# Tuning a minibinder against a Rikenellaceae amidophosphoribosyltransferase-like protein

The target is an amidophosphoribosyltransferase-like protein from Rikenellaceae.

Target sequence: MECRWDLPMTGYALQEQNYVTELFAARLEFDHACALLFFESGDLRRLIHRLKYRSRADIARLMGEIFGYYLRQSPYYRDIDLLVPVPLHWFKRLIRGYNQAEEICRGMSRAMGIECDFSLVKRKRFTEQQARKETEERWDNVRGAFRYRGGDLSGRKLLLIDDVLTTGSTIEACGTELLKSGCRLNIATLAVAVRHRDGNTNSTLKS

Starting binder: MKMSEEELKVRAKEIITMFLIIAKDQFFAFMEDKDLTIEEKIQEFLKQAEKQLKYHIKRLKKLIKQYKEENK

Predicted complex (target, then binder):
């Protein structure tokens, strides 16, 4: 209702190899990876900004339902056992009042009939004095570091969910922790930031 | 079906082109307004670019090996 514009769909859910799989191939062990939308659309960019500046959990959940609908139709995401959203930094959660990835995940759960788990991975919290260290601890504090809190999930197929993929650093960090469970990791983000001039993503990314 | 020399050239070009696309996109993604200093942004980009290059070199080596096996 709010927008009747065509969404800038990637088509990646139906492609075994795509830009997201290429991005993570050297960084993370996973089965499948995709994004629903290209982030560079003007209308989509404005929508994503509204999610961040106004608490619009209803929009995030709706986008998750749409995403789940497309994932259901894919042979690559049919046997997912569990949906896992990337945890939001505690400070941003306080300001926003919710985690966009959690609400996307809830929408996907409704569309796919697959349960969410919001507690398997937590973000580490650092003191300000730890944040001043020069080393990997400083980077972890700035980017977020994660800790897996669950049990053995050997053979279980997890789908790690986030809102916008840019560098992939957060997905890589969170996914690395999830892999300690023994799970089979899959990746889905609502949007991906790529070159704006990508007229034939499917043809260009053929394996 | 046996890979031709022309197919080898096309697939090799696709591998290199994908590396360049990712490297460019990642550079700009790290340069966006983040909590990192400029030096840290460049260092993180280089770390990822080295991983990407190594991966794509491995793909090229695998492609050449496949071509040789099919044209023995």
């Amino acid at each position: 209702m709010e927008c009747r514009w065509d969404l800038p769909m990637t088509g990646y859910a139906l492609q075994e190899q795509n830009y997201v799989t290429e991005l993570f191939a050297a960084r993370l062990e996973f089965d499948h990876a995709c994004a629903l939308l290209f982030f560079e659309s003007g209308d989509l960019r404005r929508l994503i900004h509204r999610l961040k500046y106004r608490s619009r959990a209803d929009i995030a959940r709706l986008m998750g339902e749409i995403f789940g609908y497309y994932l259901r139709q894919s042979p690559y995401y049919r046997d997912i056992d569990l949906l896992v959203p990337v945890p939001l930094h505690w400070f941003k959660r306080l300001i926003r009042g919710y985690n966009q990835a959690e609400e996307i995940c809830r929408g996907m759960s409704r569309a796919m009939g697959i349960e969410c788990d919001f507690s398997l991975v937590k973000r580490k919290r650092f003191t300000e004095q730890q944040a001043r260290k020069e080393t990997e601890e400083r980077w972890d504090n700035v980017r977020g570091a994660f800790r897996y809190r669950g049990g053995d999930l050997s053979g279980r197929k997890l789908l790690l969910i986030d809102d916008v993929l840019t560098t992939g650093s957060t997905i890589e960090a969170c996914g690395t922790e999830l892999l300690k469970s023994g799970c089979r990791l899959n990746i889905a983000t609502l949007a991906v930031a790529v070159r704006h001039r990508d007229g034939n993503t499917n043809s260009t990314l053929k394996s | 079906m046996k890979m031709s020399e022309e197919e080898l050239k096309v697939r090799a070009k696709e591998i290199i082109t994908m590396f360049l696309i990712i490297a460019k996109d990642q550079f700009f993604a790290f340069m966006e307004d983040k909590d990192l200093t400029i030096e840290e942004k460049i260092q993180e980009f280089l770390k990822q670019a080295e991983k990407q290059l190594k991966y794509h070199i491995k793909r090229l080596k695998k492609l050449i090996k496949q071509y040789k096996e099919e044209n023995k």

All structures and outcomes here are computed rather than measured, so every statement about binding is a prediction.

## The first helix and the connecting loop

Relative to the starting design, Met18→Trp makes the predicted interaction with the target stronger. On the binder's first helix, methionine rests against target Glu22 and Leu205. Tryptophan keeps both and reaches target Tyr19, while binder Thr17 and Ile21 settle against target Leu205 and Tyr19, respectively. The broad indole probably covers this partly greasy patch more completely. This mutant becomes the incumbent, the design on which further replacements are made.

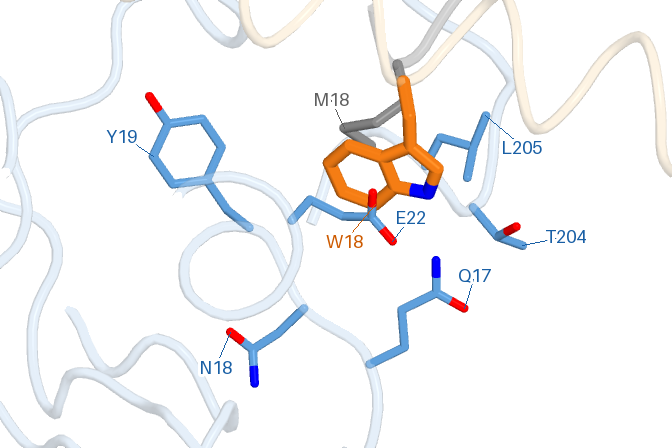
Met18→Trp near target Tyr19, Glu22 and Leu205, with the old side chain gray, the new one orange and target residues blue. Dashes in these pictures mark polar contacts in a single prediction; a bond that most other predictions lack is treated as absent in the text.

Leu36→Val, in the binder's connecting loop, is a large predicted regression from the incumbent. Leucine lies against target Trp139 and Val142, whereas valine touches Thr135 instead. Both are hydrophobic, so the likely problem is shape: valine is shorter and branches closer to the backbone. Leucine stays.

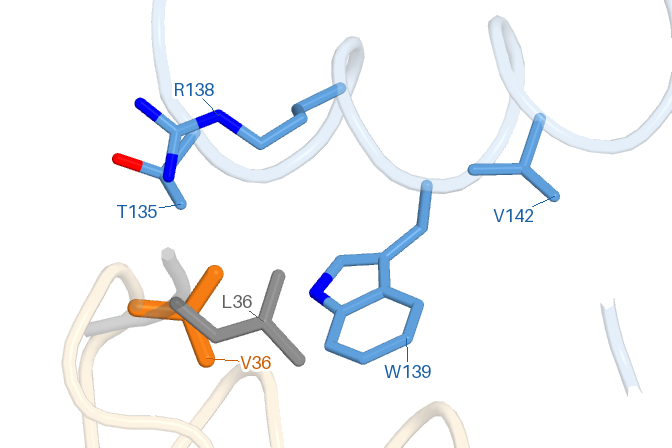
Leu36→Val with target Thr135, Arg138, Trp139 and Val142.

Consider Glu40→Ala, which is expected to worsen binding. This glutamate, on the binder's second helix, forms a salt bridge with target Arg138. Alanine makes no lasting contact, and binder Leu36 also slips off target Val142. The charge pair may therefore help seat the neighboring loop, and the incumbent keeps it.

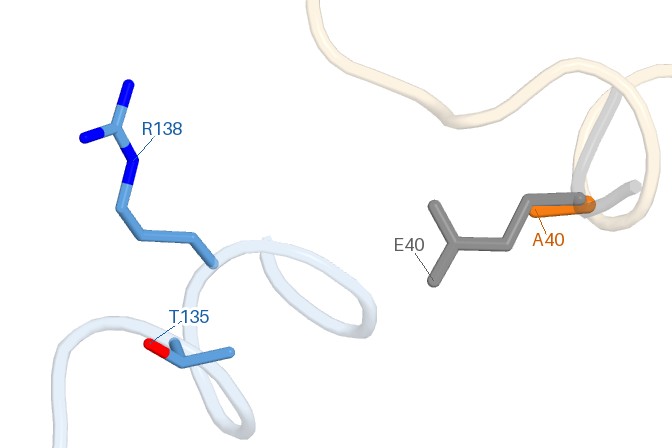
Glu40→Ala beside target Thr135 and Arg138.

Back on the first helix, Trp18→Asn weakens the predicted interaction relative to the incumbent. Asparagine retains target Leu205 but gives up Tyr19 and Glu22, and binder Thr17 loses its contact with that leucine. A small polar amide seems unable to span the surface the indole covers, so tryptophan remains.

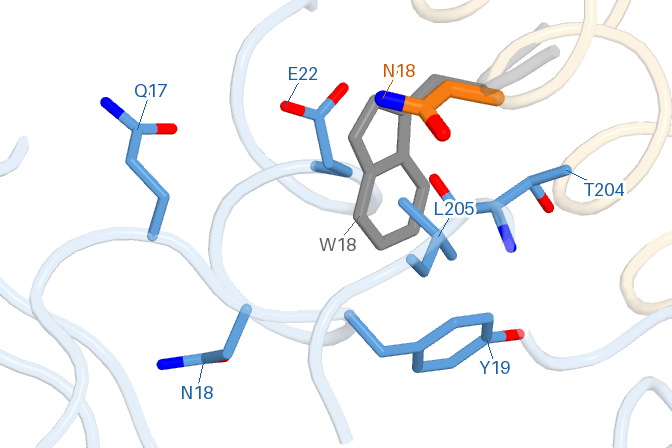
Trp18→Asn near target Tyr19, Glu22 and Leu205.

Gln26→Lys is a severe step back in predicted binding. From the first helix, glutamine lies against target Leu23 and Thr167 and hydrogen-bonds to Arg27 and the backbone of Thr166 and Thr167. The mutant cannot be placed reliably, so its contacts are unknown. An amide both donates and accepts hydrogen bonds; lysine only donates, and would bring positive charge close to the target's arginine. Either could explain the result, and glutamine stays.

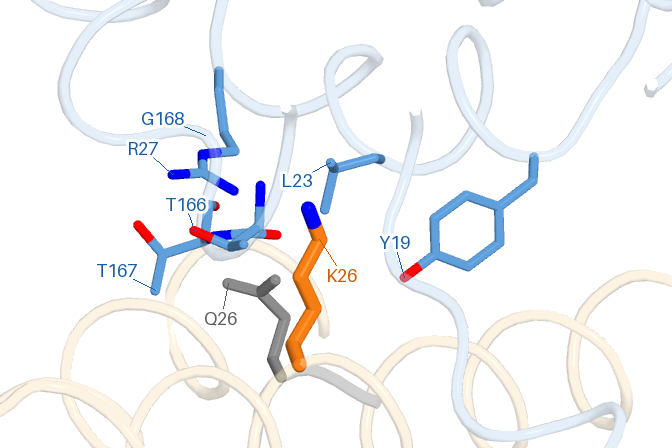
Gln26→Lys laid onto the incumbent's pose, near target Leu23, Arg27, Thr166 and Thr167.

Take Thr17→Ile, which is expected to worsen binding sharply and is dropped. The binder's threonine touches target Leu205, while the mutant has no dependable bound arrangement. Isoleucine would seem a natural partner for leucine, and the contacts do not explain this result.

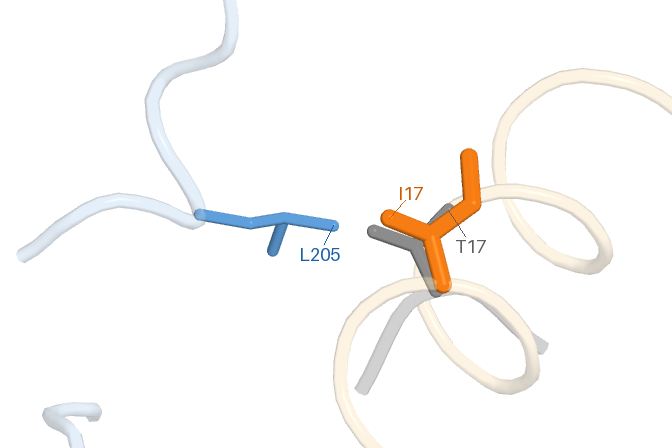
Thr17→Ile laid onto the incumbent's pose, beside target Leu205.

## Contacts across both helices

Relative to the incumbent, Trp18→Ile with Gln52→Ser makes the predicted interaction much weaker. The pair removes the indole from target Tyr19, Glu22 and Leu205, and shortens a second-helix side chain that hydrogen-bonds to the backbone of target Leu23. The mutant's placement is too uncertain to interpret. Both smaller residues may fall short of their partners, but their effects cannot be separated, and neither is kept.

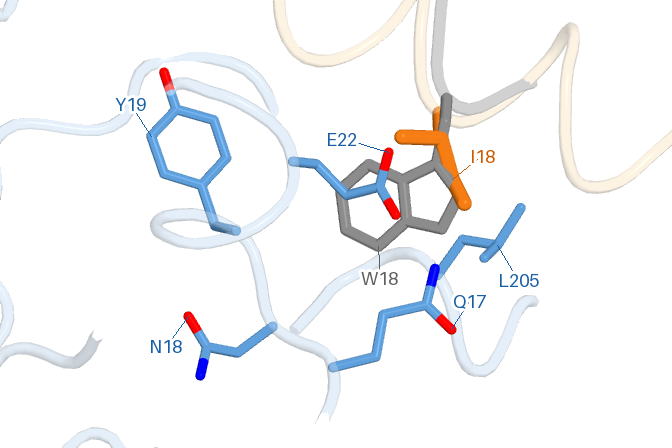
Trp18→Ile laid onto the incumbent's pose, near target Tyr19, Glu22 and Leu205.

Asp35→Phe with Gln48→Val is a predicted improvement on the incumbent. In the binder's loop, position 35 keeps its backbone hydrogen bond to target Arg138, and phenylalanine adds packing against that residue, whose long side chain can suit an aromatic ring. On the second helix, valine still touches target Arg27 but gives up glutamine's hydrogen bond to it. Binder Leu36 now meets target Arg138, and binder Glu44 gains contact with target Val142 and a salt bridge to Arg143. Closer seating around the loop is a plausible explanation, though neither replacement can be credited alone. Both join Trp18 in the new incumbent.

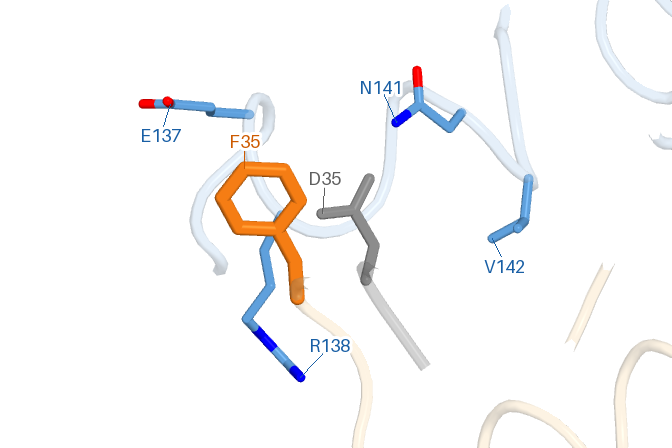
Asp35→Phe with target Glu137, Arg138, Asn141 and Val142.

Consider the reversion Trp18→Met, which is expected to worsen binding in this new background. Methionine touches only target Glu22, letting go of Tyr19 and Leu205. Binder Ile21 also leaves target Tyr19, binder Asp25 loses its hydrogen bond to the backbone of target Arg195, and binder Phe35 no longer leans on target Arg138. The indole appears to steady contacts well beyond its own, and it stays.

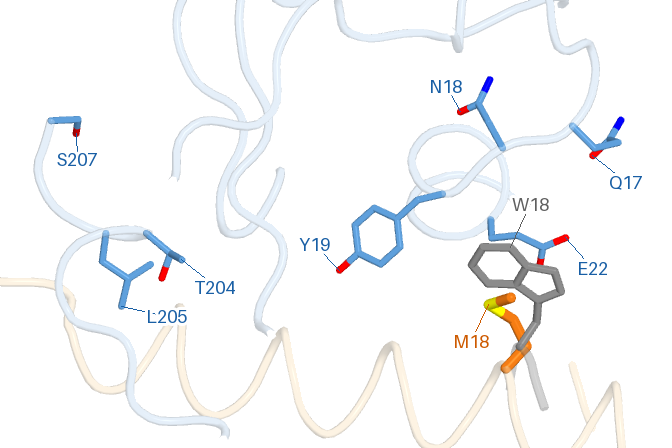
Trp18→Met near target Tyr19, Glu22 and Leu205.

Against the same incumbent, Trp18→Arg makes the predicted interaction far weaker. Arginine forms a salt bridge with target Glu22, and binder Phe35 picks up target Asn141. However, the indole's packing disappears, binder Ile21 and Ile22 leave target Tyr19, and Ile22 also leaves target Leu23. An exposed charge pair is apparently poor compensation for that nonpolar contact, and the mutant is set aside.

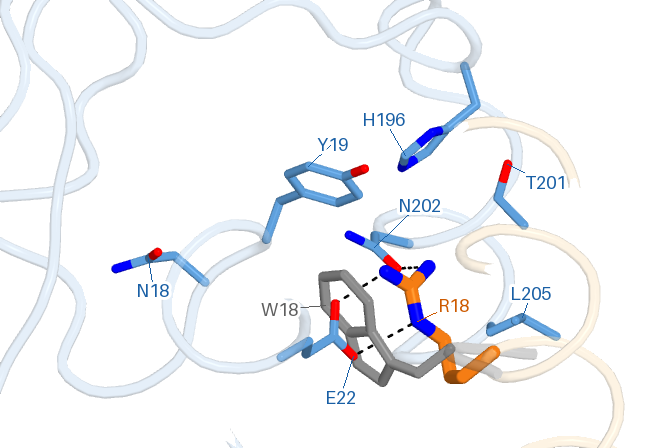
Trp18→Arg near target Tyr19, Glu22, His196 and Leu205.

## Along the first helix

Ile22→Phe is a major predicted regression from the incumbent. The binder's isoleucine nestles against Tyr19, Glu22 and Leu23 of a target helix, and the mutant yields no trustworthy complex. A rigid ring may not fit where the helices meet, so isoleucine is retained.

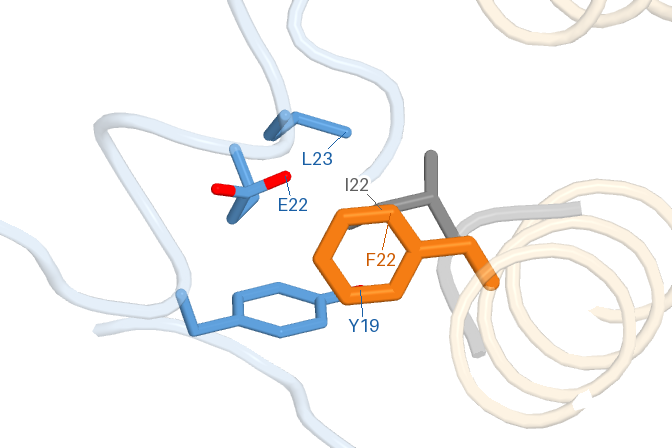
Ile22→Phe laid onto the incumbent's pose, near target Tyr19, Glu22 and Leu23.

Now take Glu32→Trp, which is expected to worsen binding. Near the end of the binder's first helix, glutamate forms a salt bridge with target Arg195, which tryptophan only grazes. The ring seems to gain too little contact to repay the lost charge pair, and glutamate stays.

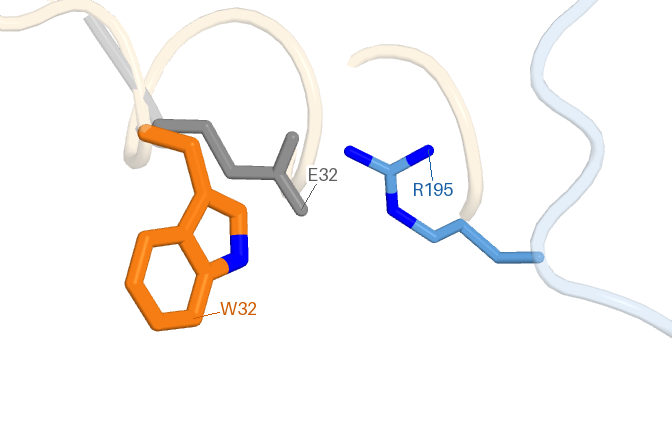
Glu32→Trp beside target Arg195.

Relative to the incumbent, Thr17→Ser leaves the predicted interaction about as strong as before. The binder's threonine now merely brushes target Thr204, and serine has no persistent partner. Binder Asp25 gains a hydrogen bond to the backbone of target His196, without evident benefit. Threonine's methyl group seems dispensable, although the isoleucine mutant shows that this position does not accept everything. The incumbent is unchanged.

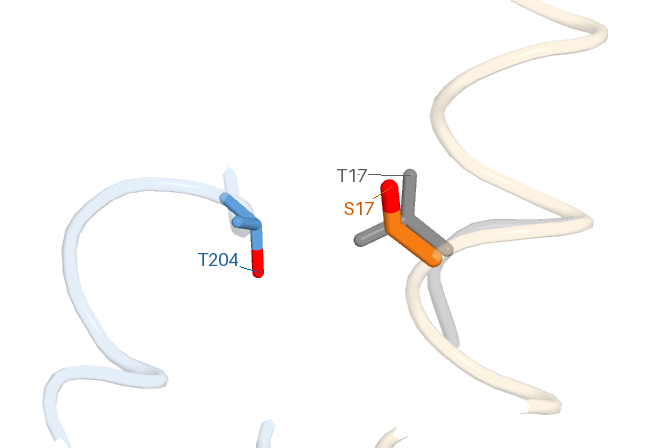
Thr17→Ser beside target Thr204.

## The paired helices and their target partners

Phe28→Met with Gln52→His amounts to essentially no predicted change from the incumbent. On the first helix, methionine rests on target Arg195 as phenylalanine does. On the second, histidine preserves the hydrogen bond to the backbone of target Leu23 and adds packing against target Leu23, Ala26 and Arg27, while binder Ile21 loses target Tyr19. The replacements may each be neutral or may offset one another. Neither is carried forward.

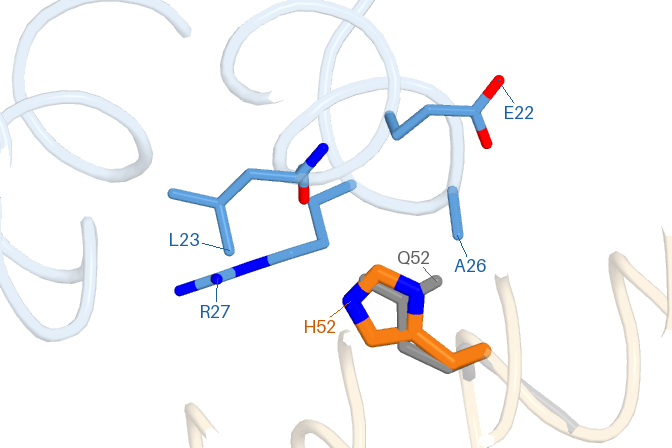
Gln52→His with target Glu22, Leu23, Ala26 and Arg27.

Consider Ile22→Val with Lys47→Ala, which together are expected to worsen binding. Valine keeps isoleucine's partners, target Tyr19, Glu22 and Leu23. Alanine, on the second helix, removes a positive charge near target Arg143 and makes no stable contact. That ought to relieve repulsion, but the surrounding contacts rearrange. Binder Asp25 trades its hydrogen bond with target Tyr19 for one to the His196 backbone, and binder Gln52 gains bonds to the backbone of target Glu22 and Ala25. Binder Gln26 loses its bond to the backbone of target Thr167, and binder Leu36 leaves target Trp139. The smaller valine might alter how the helix sits, but neither replacement is isolated, and both are dropped.

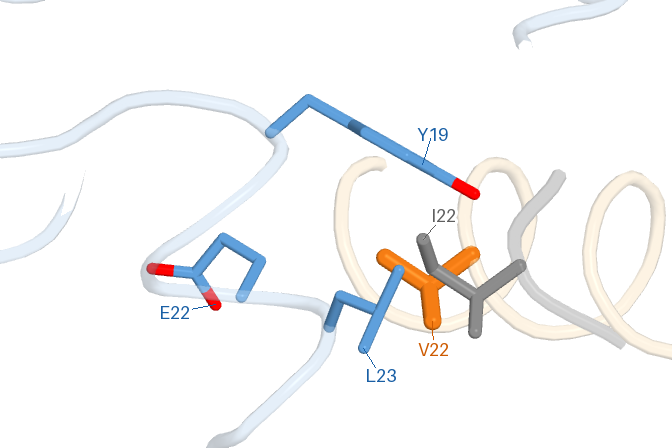
Ile22→Val with target Tyr19, Glu22 and Leu23.

Relative to the incumbent, Ile22→Leu with Ala29→Thr, both on the first helix, makes the predicted interaction much weaker. The binder shifts on the target. Position 22 leaves target Tyr19, Glu22 and Leu23 for Trp5, and position 29 exchanges packing on target Thr167 for a hydrogen bond to Arg50. Binder Ile21 and Asp25 come off target Tyr19, and Asp25 loses the backbone of target Arg195. Either the altered branching or threonine's extra bulk could spoil the original fit, and neither replacement is kept.

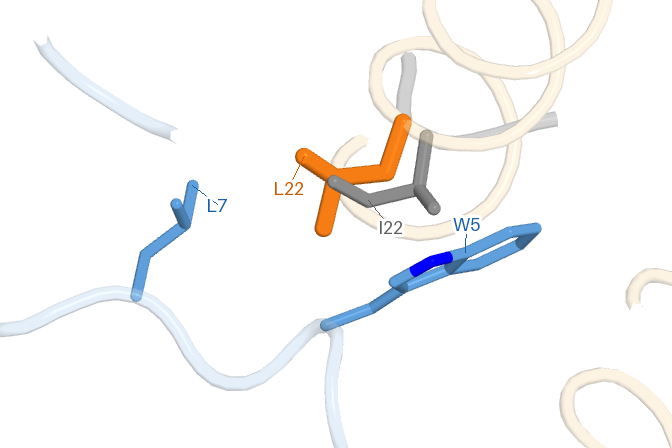
Ile22→Leu near target Trp5 and Leu7, with the old binder laid onto the new pose.

Glu40→Arg with Gln52→Tyr, both on the second helix, is a steep predicted regression from the incumbent. Glutamate pairs with target Arg138 and rests on Trp139, while glutamine bonds to the backbone of target Leu23. No reliable placement emerges for the mutant. Arginine facing arginine is a plausible liability, consistent with the cost of alanine at position 40, but tyrosine's bulk could also contribute. The incumbent stands.

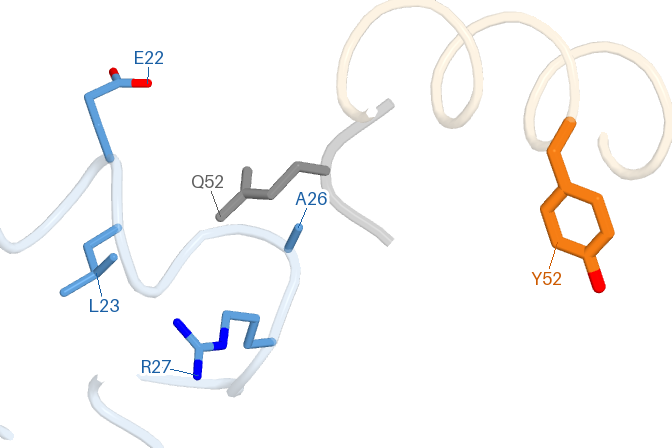
Gln52→Tyr laid onto the incumbent's pose, near target Glu22, Leu23, Ala26 and Arg27.

## What the target wants from a binder

The best design overall carries Met18→Trp, Asp35→Phe and Gln48→Val. Its interface is modelled with confidence, and it is predicted to bind far better than the starting design.

Final binder: MKMSEEELKVRAKEIITWFLIIAKDQFFAFMEDKFLTIEEKIQEFLKVAEKQLKYHIKRLKKLIKQYKEENK

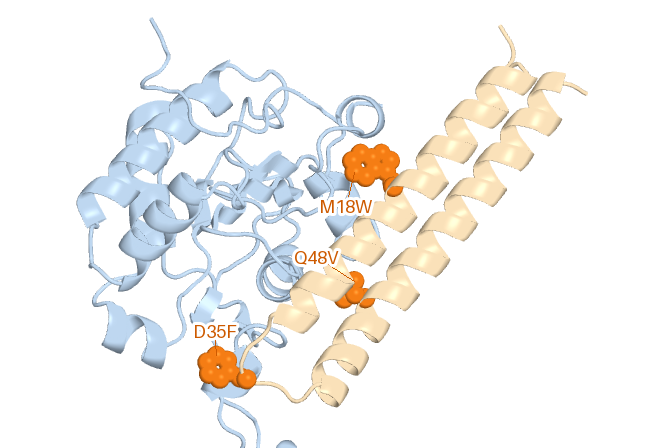
The final complex, with the target pale blue, the binder pale orange and side chains that differ from the start as orange spheres.

On the binder's first helix, the predictions favor a broad aromatic at position 18, with tryptophan spanning target Tyr19, Glu22 and Leu205. They favor isoleucine at 22 against the same target helix, although only phenylalanine is tested there alone. Position 26 is best left as glutamine, whose amide links target Arg27 with the backbone of Thr166 and Thr167. Glutamate at 32 suits target Arg195.

Around the loop, the predictions favor leucine at binder position 36, reaching target Trp139 and Val142, and glutamate at 40, facing target Arg138. Phe35 and Val48 are supported as a pair. The model also has binder Asp25 bonding to target Tyr19, and binder Glu44, Lys51 and Arg59 pairing with target Arg143, Glu172 and Glu22, respectively, though none is tested by replacement. Serine at binder position 17 is tolerated, as is Met28 together with His52.

The predictions argue against smaller or charged residues at binder position 18, isoleucine at 17, a bulky ring at 22, lysine at 26, valine at 36, and removing the acids at 32 or 40. Added hydrophobicity or a new salt bridge is no guarantee of a gain, and the favored replacements are those that extend the packing while leaving most neighboring contacts in place.